# Interface chemistry of a nanobody designed against YrrB

The starting design was a 125-residue nanobody (VHH) that lay across a largely helical face of the TPR repeat-containing protein YrrB from Halodesulfovibrio. All structures and effects on binding described here were computed, and none was measured.

Target sequence: MSDYQTLKVLGEYHLALGDTLKAIECFEGAMELNNESSEPLLGLAAVSIFAGDHDGALSLYMKAAAMEKSARAHAGIGLVLAEQGKHDESFTHFLTALSINPVDKVALNCLLQQGYSTERVEEILPAFARALEEDETDTAVRFSYATCLFSTNRKDESIAEFNKILRLDPEHKATKEVLTHIAA

Starting nanobody: QVQLVESGGGLVQAGGSLRLACIASGRTSSLKSMAWFRQAPGKEREFVAAIRLPYDVKYYGESVKGRFTISRDNAKNTVYLQMNRLKPEDTAVYFCAASTRKRFSGYDASNFDFWGQGTQVTVSS

Backbone model:
């Protein structure tokens, strides 16, 4: 493992333990070894979230996004903006994250929550369909997609997607229960 | 070779706010962190807040977390301490400090090489 990779992994380890001083030292050291990678900046942004410095985290995520295409950076920006109540901007950043990495679970989950809370579920359907094209076996994503289809009055499409879950996992409890309610 | 000058101290009533500034001059390009410490009469110097350069990662002492905010103006080599919801216990001389050290065992005063003269903050009950 390279010195860069070692410092990055140690930074994540120390952050997970709550040792923010050592995490900071590791991520800053990683930046010194490879100033073309945004990953240590994402680590420093996470430290800032842990410390309650959401404005600082936003600045670091924006720096990371300016350095390279980064789904994690845009998802981080979206999360901070959502906490600030800036829902339109948050939504755009989650969509940008998914344009870079269609299967980013943080961005998908946050987009789902924002879609429902801002009544924009129709707008998120293409992102979920694209995620399922990349991983046709992701039952959790397919369940969310099917639920979104139902909530946008696309009942037949919703049922078809729920049945795809049952083809992979015939004993999927949540899907069986939802199909019972839809049929009633 | 680094000079630090504080300003913004004064007298304020409990619950009020003050904003301290620290201007760094001289050979500031080598600085890795800037910090605020405070010293009340008869007490040891206490860490208040720090900002690490160049990514502006911030750290706060437990007694001020949520009330005080450290920030930096990159263009002016100036660090600020916004102090809100002040209490009589916050009464102290506030010192700006700076360090060229990359690694710390903590934000202890001995890790800081450069110090300002201090500015008095007095919070009346």

Residues are numbered sequentially along each chain, without an antibody numbering scheme. In the binder's CDR2, Y55 and V57 covered a hydrophobic patch formed by target I24, M31, L41 and L44. Binder R52 lay against target I24 and formed a salt bridge with E28, while binder K58 paired with target D53. In CDR3, K102 paired with target E32, R103 and the backbone of F104 met target E25, and Y107 rested on target L21.

Each variant was made from, and compared with, the best design at that point, called the parent. All substitutions were in the binder.

## CDR3 and the edges of CDR2

Changing F to P at position 104 together with S to A at position 105 was predicted to be favorable for binding. F104 had offered target E25 a backbone hydrogen bond, whereas proline packed against both I24 and E25. Position 105 made no lasting contact in either form. Binder Y59 also gained contact with target L21, and binder R52 left I24. Proline may have stiffened the loop in a useful shape, although neither substitution was tested alone. This variant became the parent.

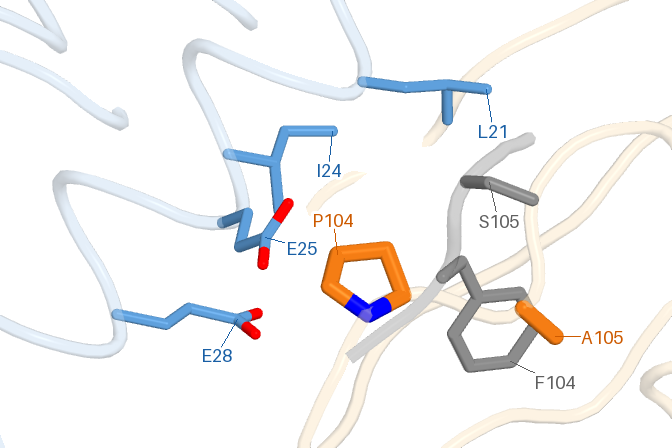
F to P at position 104 and S to A at position 105 near target L21, I24, E25 and E28, with the old binder overlaid on the new pose (old side chains gray, new ones orange, target residues blue). Dashes in these pictures mark polar contacts in a single prediction; a bond that most other predictions lack is treated as absent in the text.

The mutant with D to Y at position 56 and R to N at position 103 was expected to bind less avidly than the parent. D56 had only grazed target D53, and tyrosine found no stable partner. R103 had formed a salt bridge with target E25 in the parent, but the shorter, neutral asparagine lost touch with the target. Binder P104 also left E25, and binder Y55 lost a contact with target L60. The missing charge pair was a plausible cause, and the parent was retained.

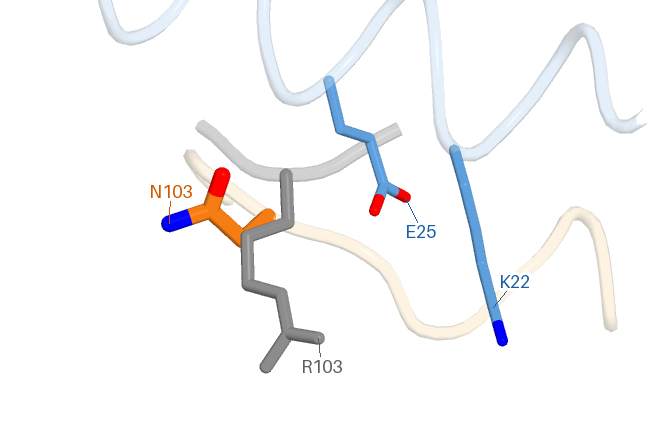
R to N at position 103, with target K22 and E25.

With P to K at position 54 and S to E at position 110, the modelled interaction benefited. P54 had made no persistent contact, whereas lysine formed a salt bridge with target E32, a sensible pairing on this acidic helix. Position 110 stayed clear of the target, and binder Y55 lost its contact with target L60. The new bridge may have contributed, but its effect was not isolated. Both substitutions were carried forward.

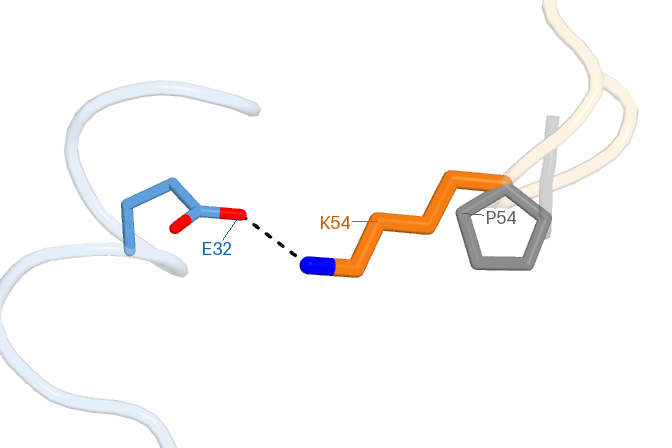
P to K at position 54, with target E32.

## The hydrophobic patch and its borders

Replacing Y with G at position 55 and K with Y at position 58 was predicted to be strongly unfavorable, and no reliable pose was obtained. Y55 had lain across target E28, M31, L41 and L44, a surface that glycine has no side chain to cover. Tyrosine at 58 lacked the charge that had paired with target D53. Either loss could have been responsible, and the pair was discarded.

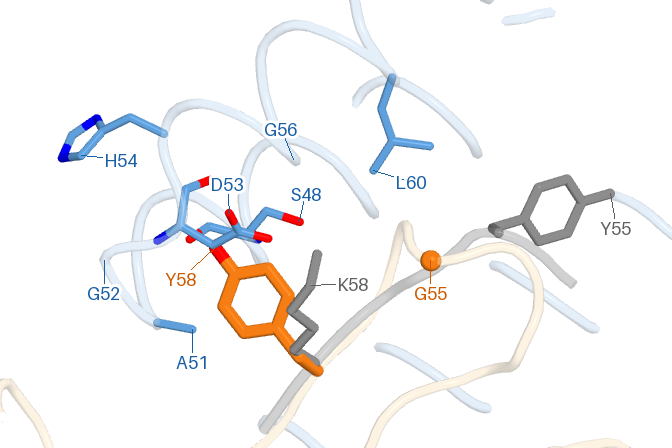
Y to G at position 55 and K to Y at position 58, overlaid on the parent's pose near target S48, A51, D53 and L60.

The mutant carrying only R to T at position 52 was expected to bind far less avidly than the parent. Arginine had packed against target E28 and formed a salt bridge with it, whereas the threonine variant could not be placed with confidence. A short, uncharged side chain probably supplied neither the reach nor the charge suited to this site. R52 was retained.

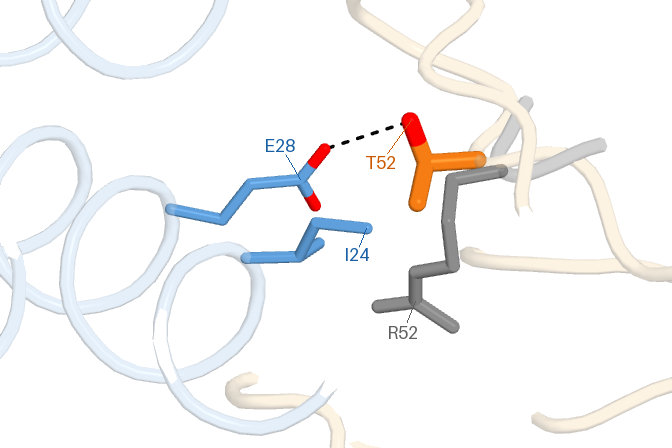
R to T at position 52, with target I24 and E28.

When Y to R at position 59 was combined with Y to Q at position 107, the predicted interaction suffered. Both tyrosines had rested on target L21. Arginine kept that contact and extended to I24, but glutamine made no steady contact. Removing aromatic cover from the leucine may have been the cost, although the two effects could not be separated. Neither was kept.

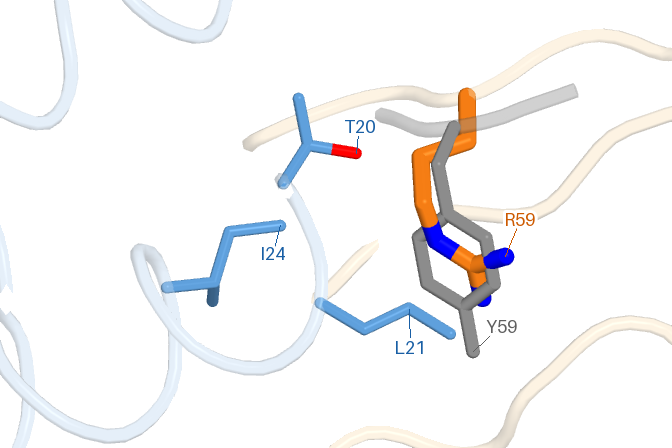
Y to R at position 59, with target T20, L21 and I24.

Y to I at position 55 with V to L at position 57 was computed to be highly unfavorable, leaving the pose uncertain. In the parent, Y55 had spanned the patch around target M31, and V57 had sat against I24 and L44. Both replacements were hydrophobic, which suggested that shape mattered as well as nonpolar character at one or both sites. The parent stood.

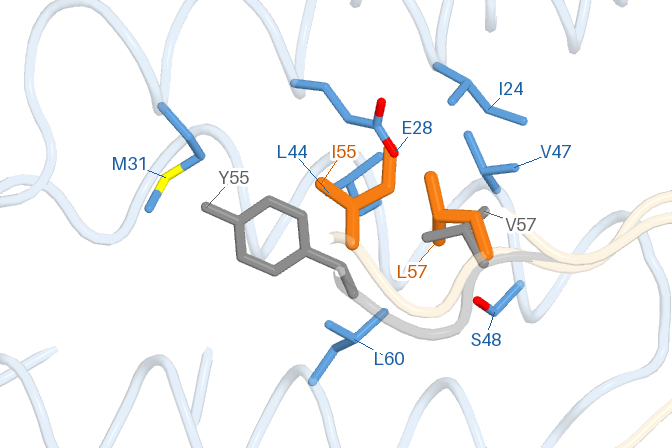
Y to I at position 55 and V to L at position 57, overlaid on the parent's pose near target I24, E28, M31 and L44.

The mutant with D to Y at position 56 and Y to I at position 59 was predicted to bind about as well as the parent. Y56 again gave up a marginal contact with target D53. Isoleucine packed on target I24 in place of L21, while binder P104 picked up L21, perhaps compensating. The variant was not adopted, but its tolerance of Y56 pointed to N103 as the likelier cause of the earlier decline.

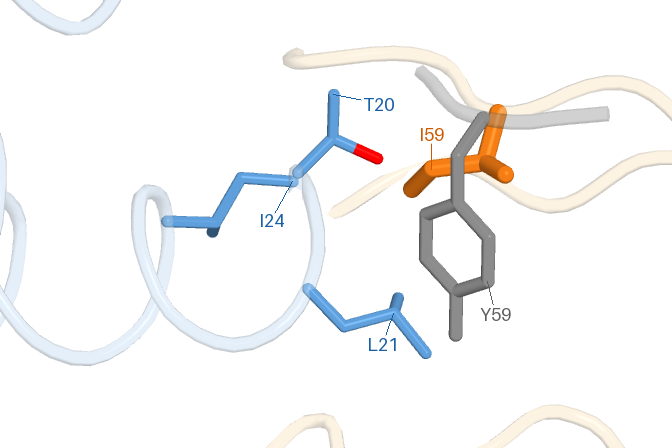
Y to I at position 59, with target T20, L21 and I24.

With Y to M at position 59 and R to W at position 103, the modelled interaction suffered greatly. Methionine moved from target L21 to T20 and I24. Tryptophan lay against target E28 and G29, abandoning the salt bridge with E25, and binder P104 lost both I24 and E25. The bulky ring may have displaced CDR3, though methionine could have shared the blame. Both were rejected.

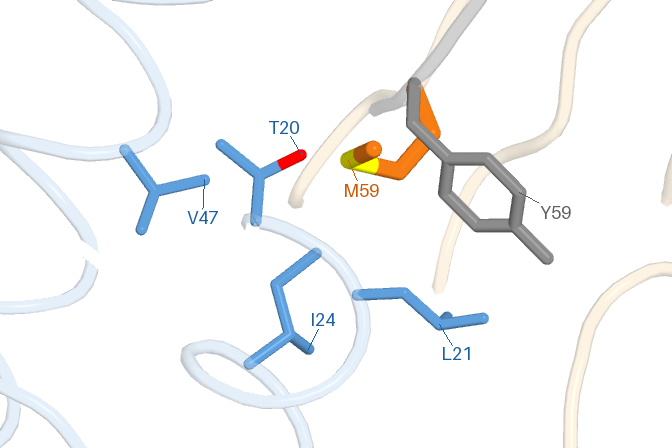
Y to M at position 59, with target T20, L21, I24 and V47.

Y to K at position 55 alone was predicted to be very unfavorable and gave no dependable pose. It replaced the broad ring over target M31, L41 and L44 with a narrow, charged chain. Lysine probably covered this patch poorly, and the nearby target E28 did not appear to compensate. Tyrosine was retained.

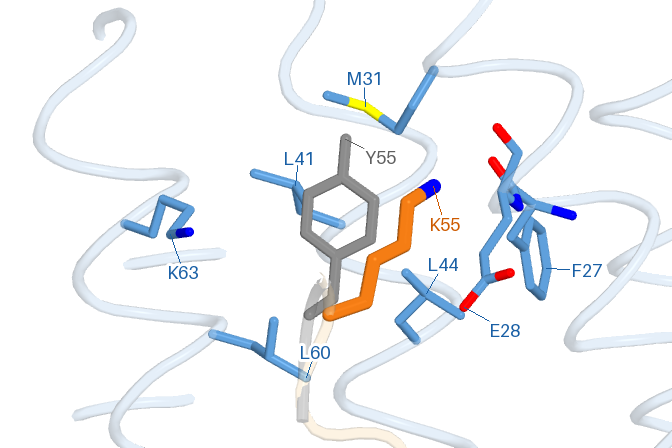
Y to K at position 55, overlaid on the parent's pose near target E28, M31, L41, L44, L60 and K63.

## Within the CDR3 loop

The mutant with G to V at position 106 was expected to bind much less avidly than the parent, and its placement was unresolved. Glycine had only brushed target L21, so lost contacts hardly explained the result. The loop may have needed a backbone conformation or a tight clearance that glycine allows. The substitution was dropped.

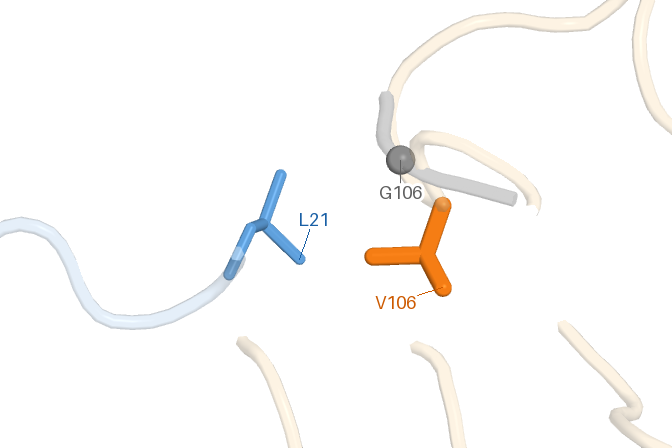
G to V at position 106, overlaid on the parent's pose beside target L21.

After R to F at position 103, the predicted interaction suffered. Phenylalanine still packed against target E25 but could not form the salt bridge, and binder P104 lost its contacts with target I24 and E25. Together with the asparagine and tryptophan variants, this single substitution suggested that the charge pair helped hold CDR3 against the helix. Arginine remained.

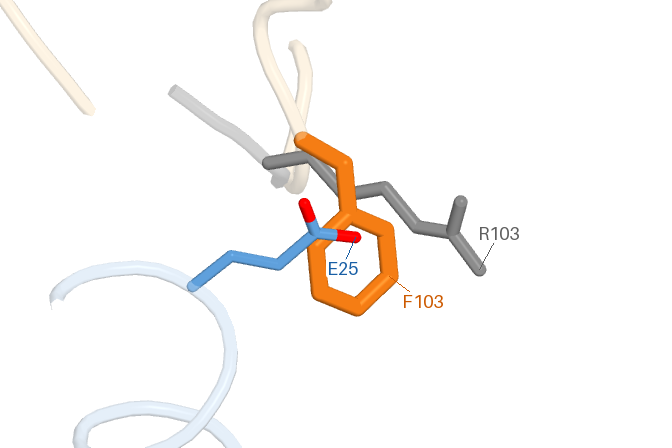
R to F at position 103, with target E25.

F to W at position 112 was computed to be favorable for binding. Neither residue made a sustained contact with the target, so direct contacts did not explain the gain. The larger ring may have supported CDR3 from within the nanobody. This variant became the parent.

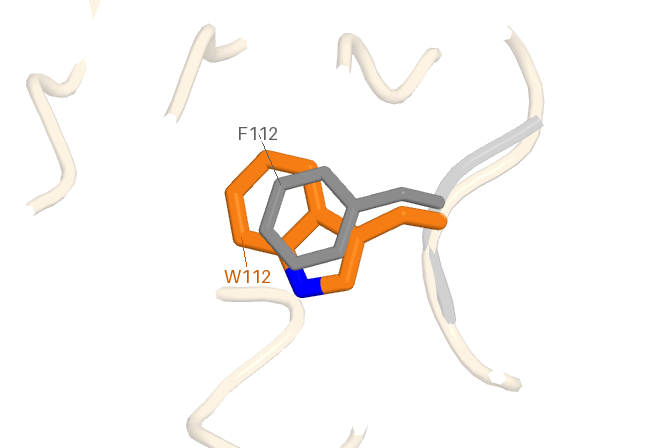
F to W at position 112, with no target residue close enough to be drawn.

## CDR2 from position 52 to position 59

The mutant with D to T at position 56 and V to I at position 57 was expected to bind much as the parent did. Threonine, like aspartate, only skimmed target D53, and isoleucine preserved the packing on I24 and L44. Isoleucine shares valine's branching close to the backbone, which may explain why it was accommodated. The parent was kept.

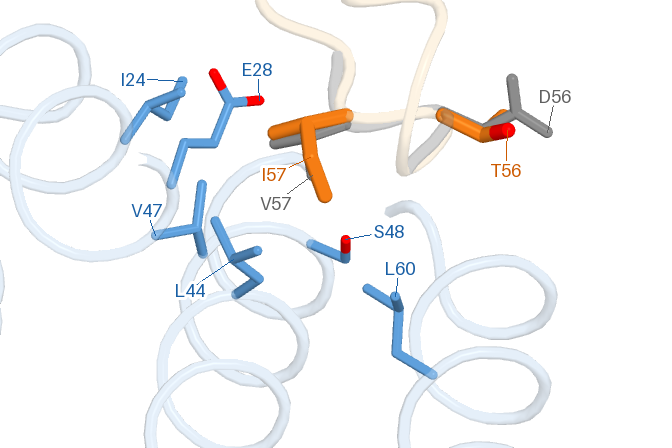
V to I at position 57 and D to T at position 56, with target I24, E28, L44, V47, S48 and L60.

With Y to E at position 59, the modelled interaction suffered severely, and no trustworthy pose emerged. Tyrosine had packed on target L21. Isoleucine, methionine and arginine had all found hydrophobic contacts here, whereas a carboxylate was probably ill suited to a nonpolar spot on an acidic face. The variant was set aside.

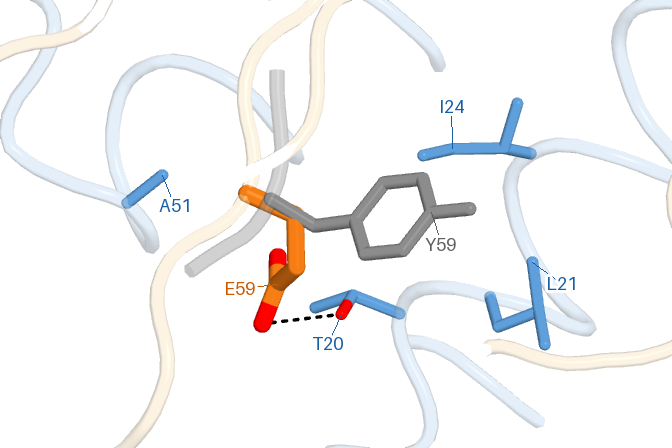
Y to E at position 59, with target T20, L21, I24 and A51.

R to K at position 52 combined with G to W at position 106 was predicted to be strongly unfavorable, again without a well-defined pose. R52 had paired with target E28, and G106 had lain at the edge of L21. Lysine preserved the charge, while tryptophan added bulk where even valine had been poorly tolerated. Position 106 was therefore a likely, though unproven, cause. Neither substitution was kept.

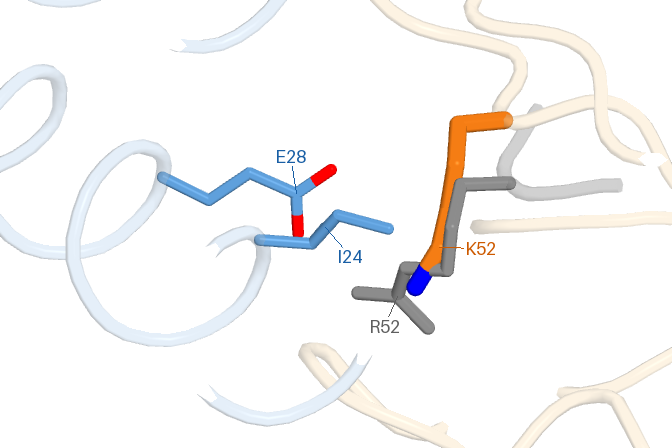
R to K at position 52, with target I24 and E28.

The mutant with R to K at position 52 and K to T at position 58 was expected to bind far less avidly than the parent. K52 maintained the salt bridge with target E28 and added packing on I24. T58 replaced the packing and salt bridge at target D53 with a hydrogen bond. That exchange was the more visible loss, but lysine may also have been an imperfect substitute for arginine. The pair was rejected.

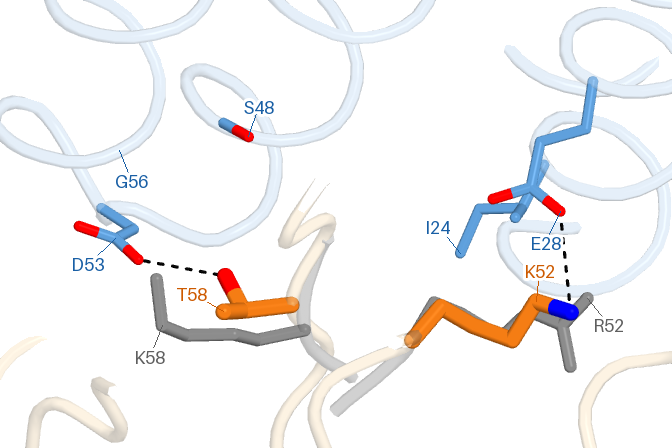
K to T at position 58 and R to K at position 52, with target I24, E28, S48, D53 and G56.

With R to M at position 52 and Y to H at position 55, the predicted interaction suffered. Methionine packed on target E28 without a salt bridge. Histidine kept target M31 and L41, along with L60, which Y55 touched again in this parent. It also hydrogen-bonded to target K63 but lost E28 and L44. Elsewhere, binder K102 lost its bridge to target E32, while binder Y59 and P104 gained contacts with target I24 and L21, respectively. The pose survived, suggesting that a long chain at 52 and a ring at 55 preserved part of the fit. The parent was retained.

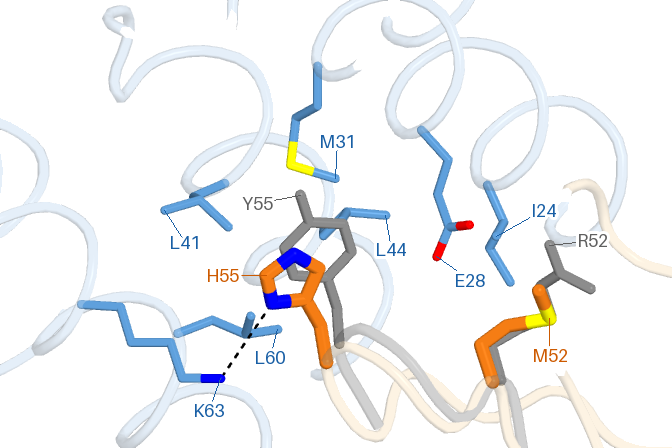
Y to H at position 55 and R to M at position 52, with target I24, E28, M31, L41, L44, L60 and K63.

## The assembled interface

The best design overall was the variant that introduced W112, and it also carried K54, P104, A105 and E110. It was predicted to bind far better than the starting nanobody, with moderate confidence in the modelled interface. Framework residues Y60 and K65 packed on target A51. The salt bridge from binder K54 did not persist in this model, leaving binder K102 as the partner of target E32.

Final nanobody: QVQLVESGGGLVQAGGSLRLACIASGRTSSLKSMAWFRQAPGKEREFVAAIRLKYDVKYYGESVKGRFTISRDNAKNTVYLQMNRLKPEDTAVYFCAASTRKRPAGYDAENWDFWGQGTQVTVSS

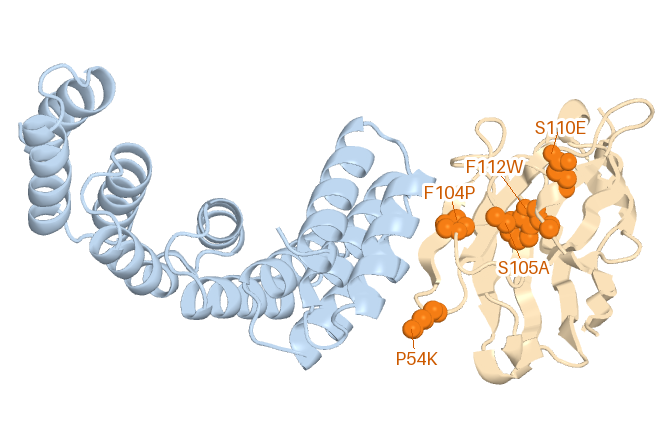
The final complex, with the target in pale blue, the binder in pale orange and side chains that differ from the start as orange spheres.

For this target, the predictions favored a hydrophobic center bordered by positive charges. The center called for a broad aromatic ring at binder position 55, tyrosine being the best tested, over target M31, L41, L44 and L60. It also suited valine or isoleucine at 57 against I24 and L44, and tyrosines at 59 and 107 on L21. Around it, the preferred pairings were binder R52 with target E28, K58 with D53, R103 with E25 and K102 with E32, the last never tested by substitution. CDR3 fared best with P104, G106 and W112, while position 56 tolerated change. The predictions argued against removing the ring at 55, shortening or neutralizing the basic side chains at 52, 58 and 103, placing an acid at 59, and adding bulk at 106.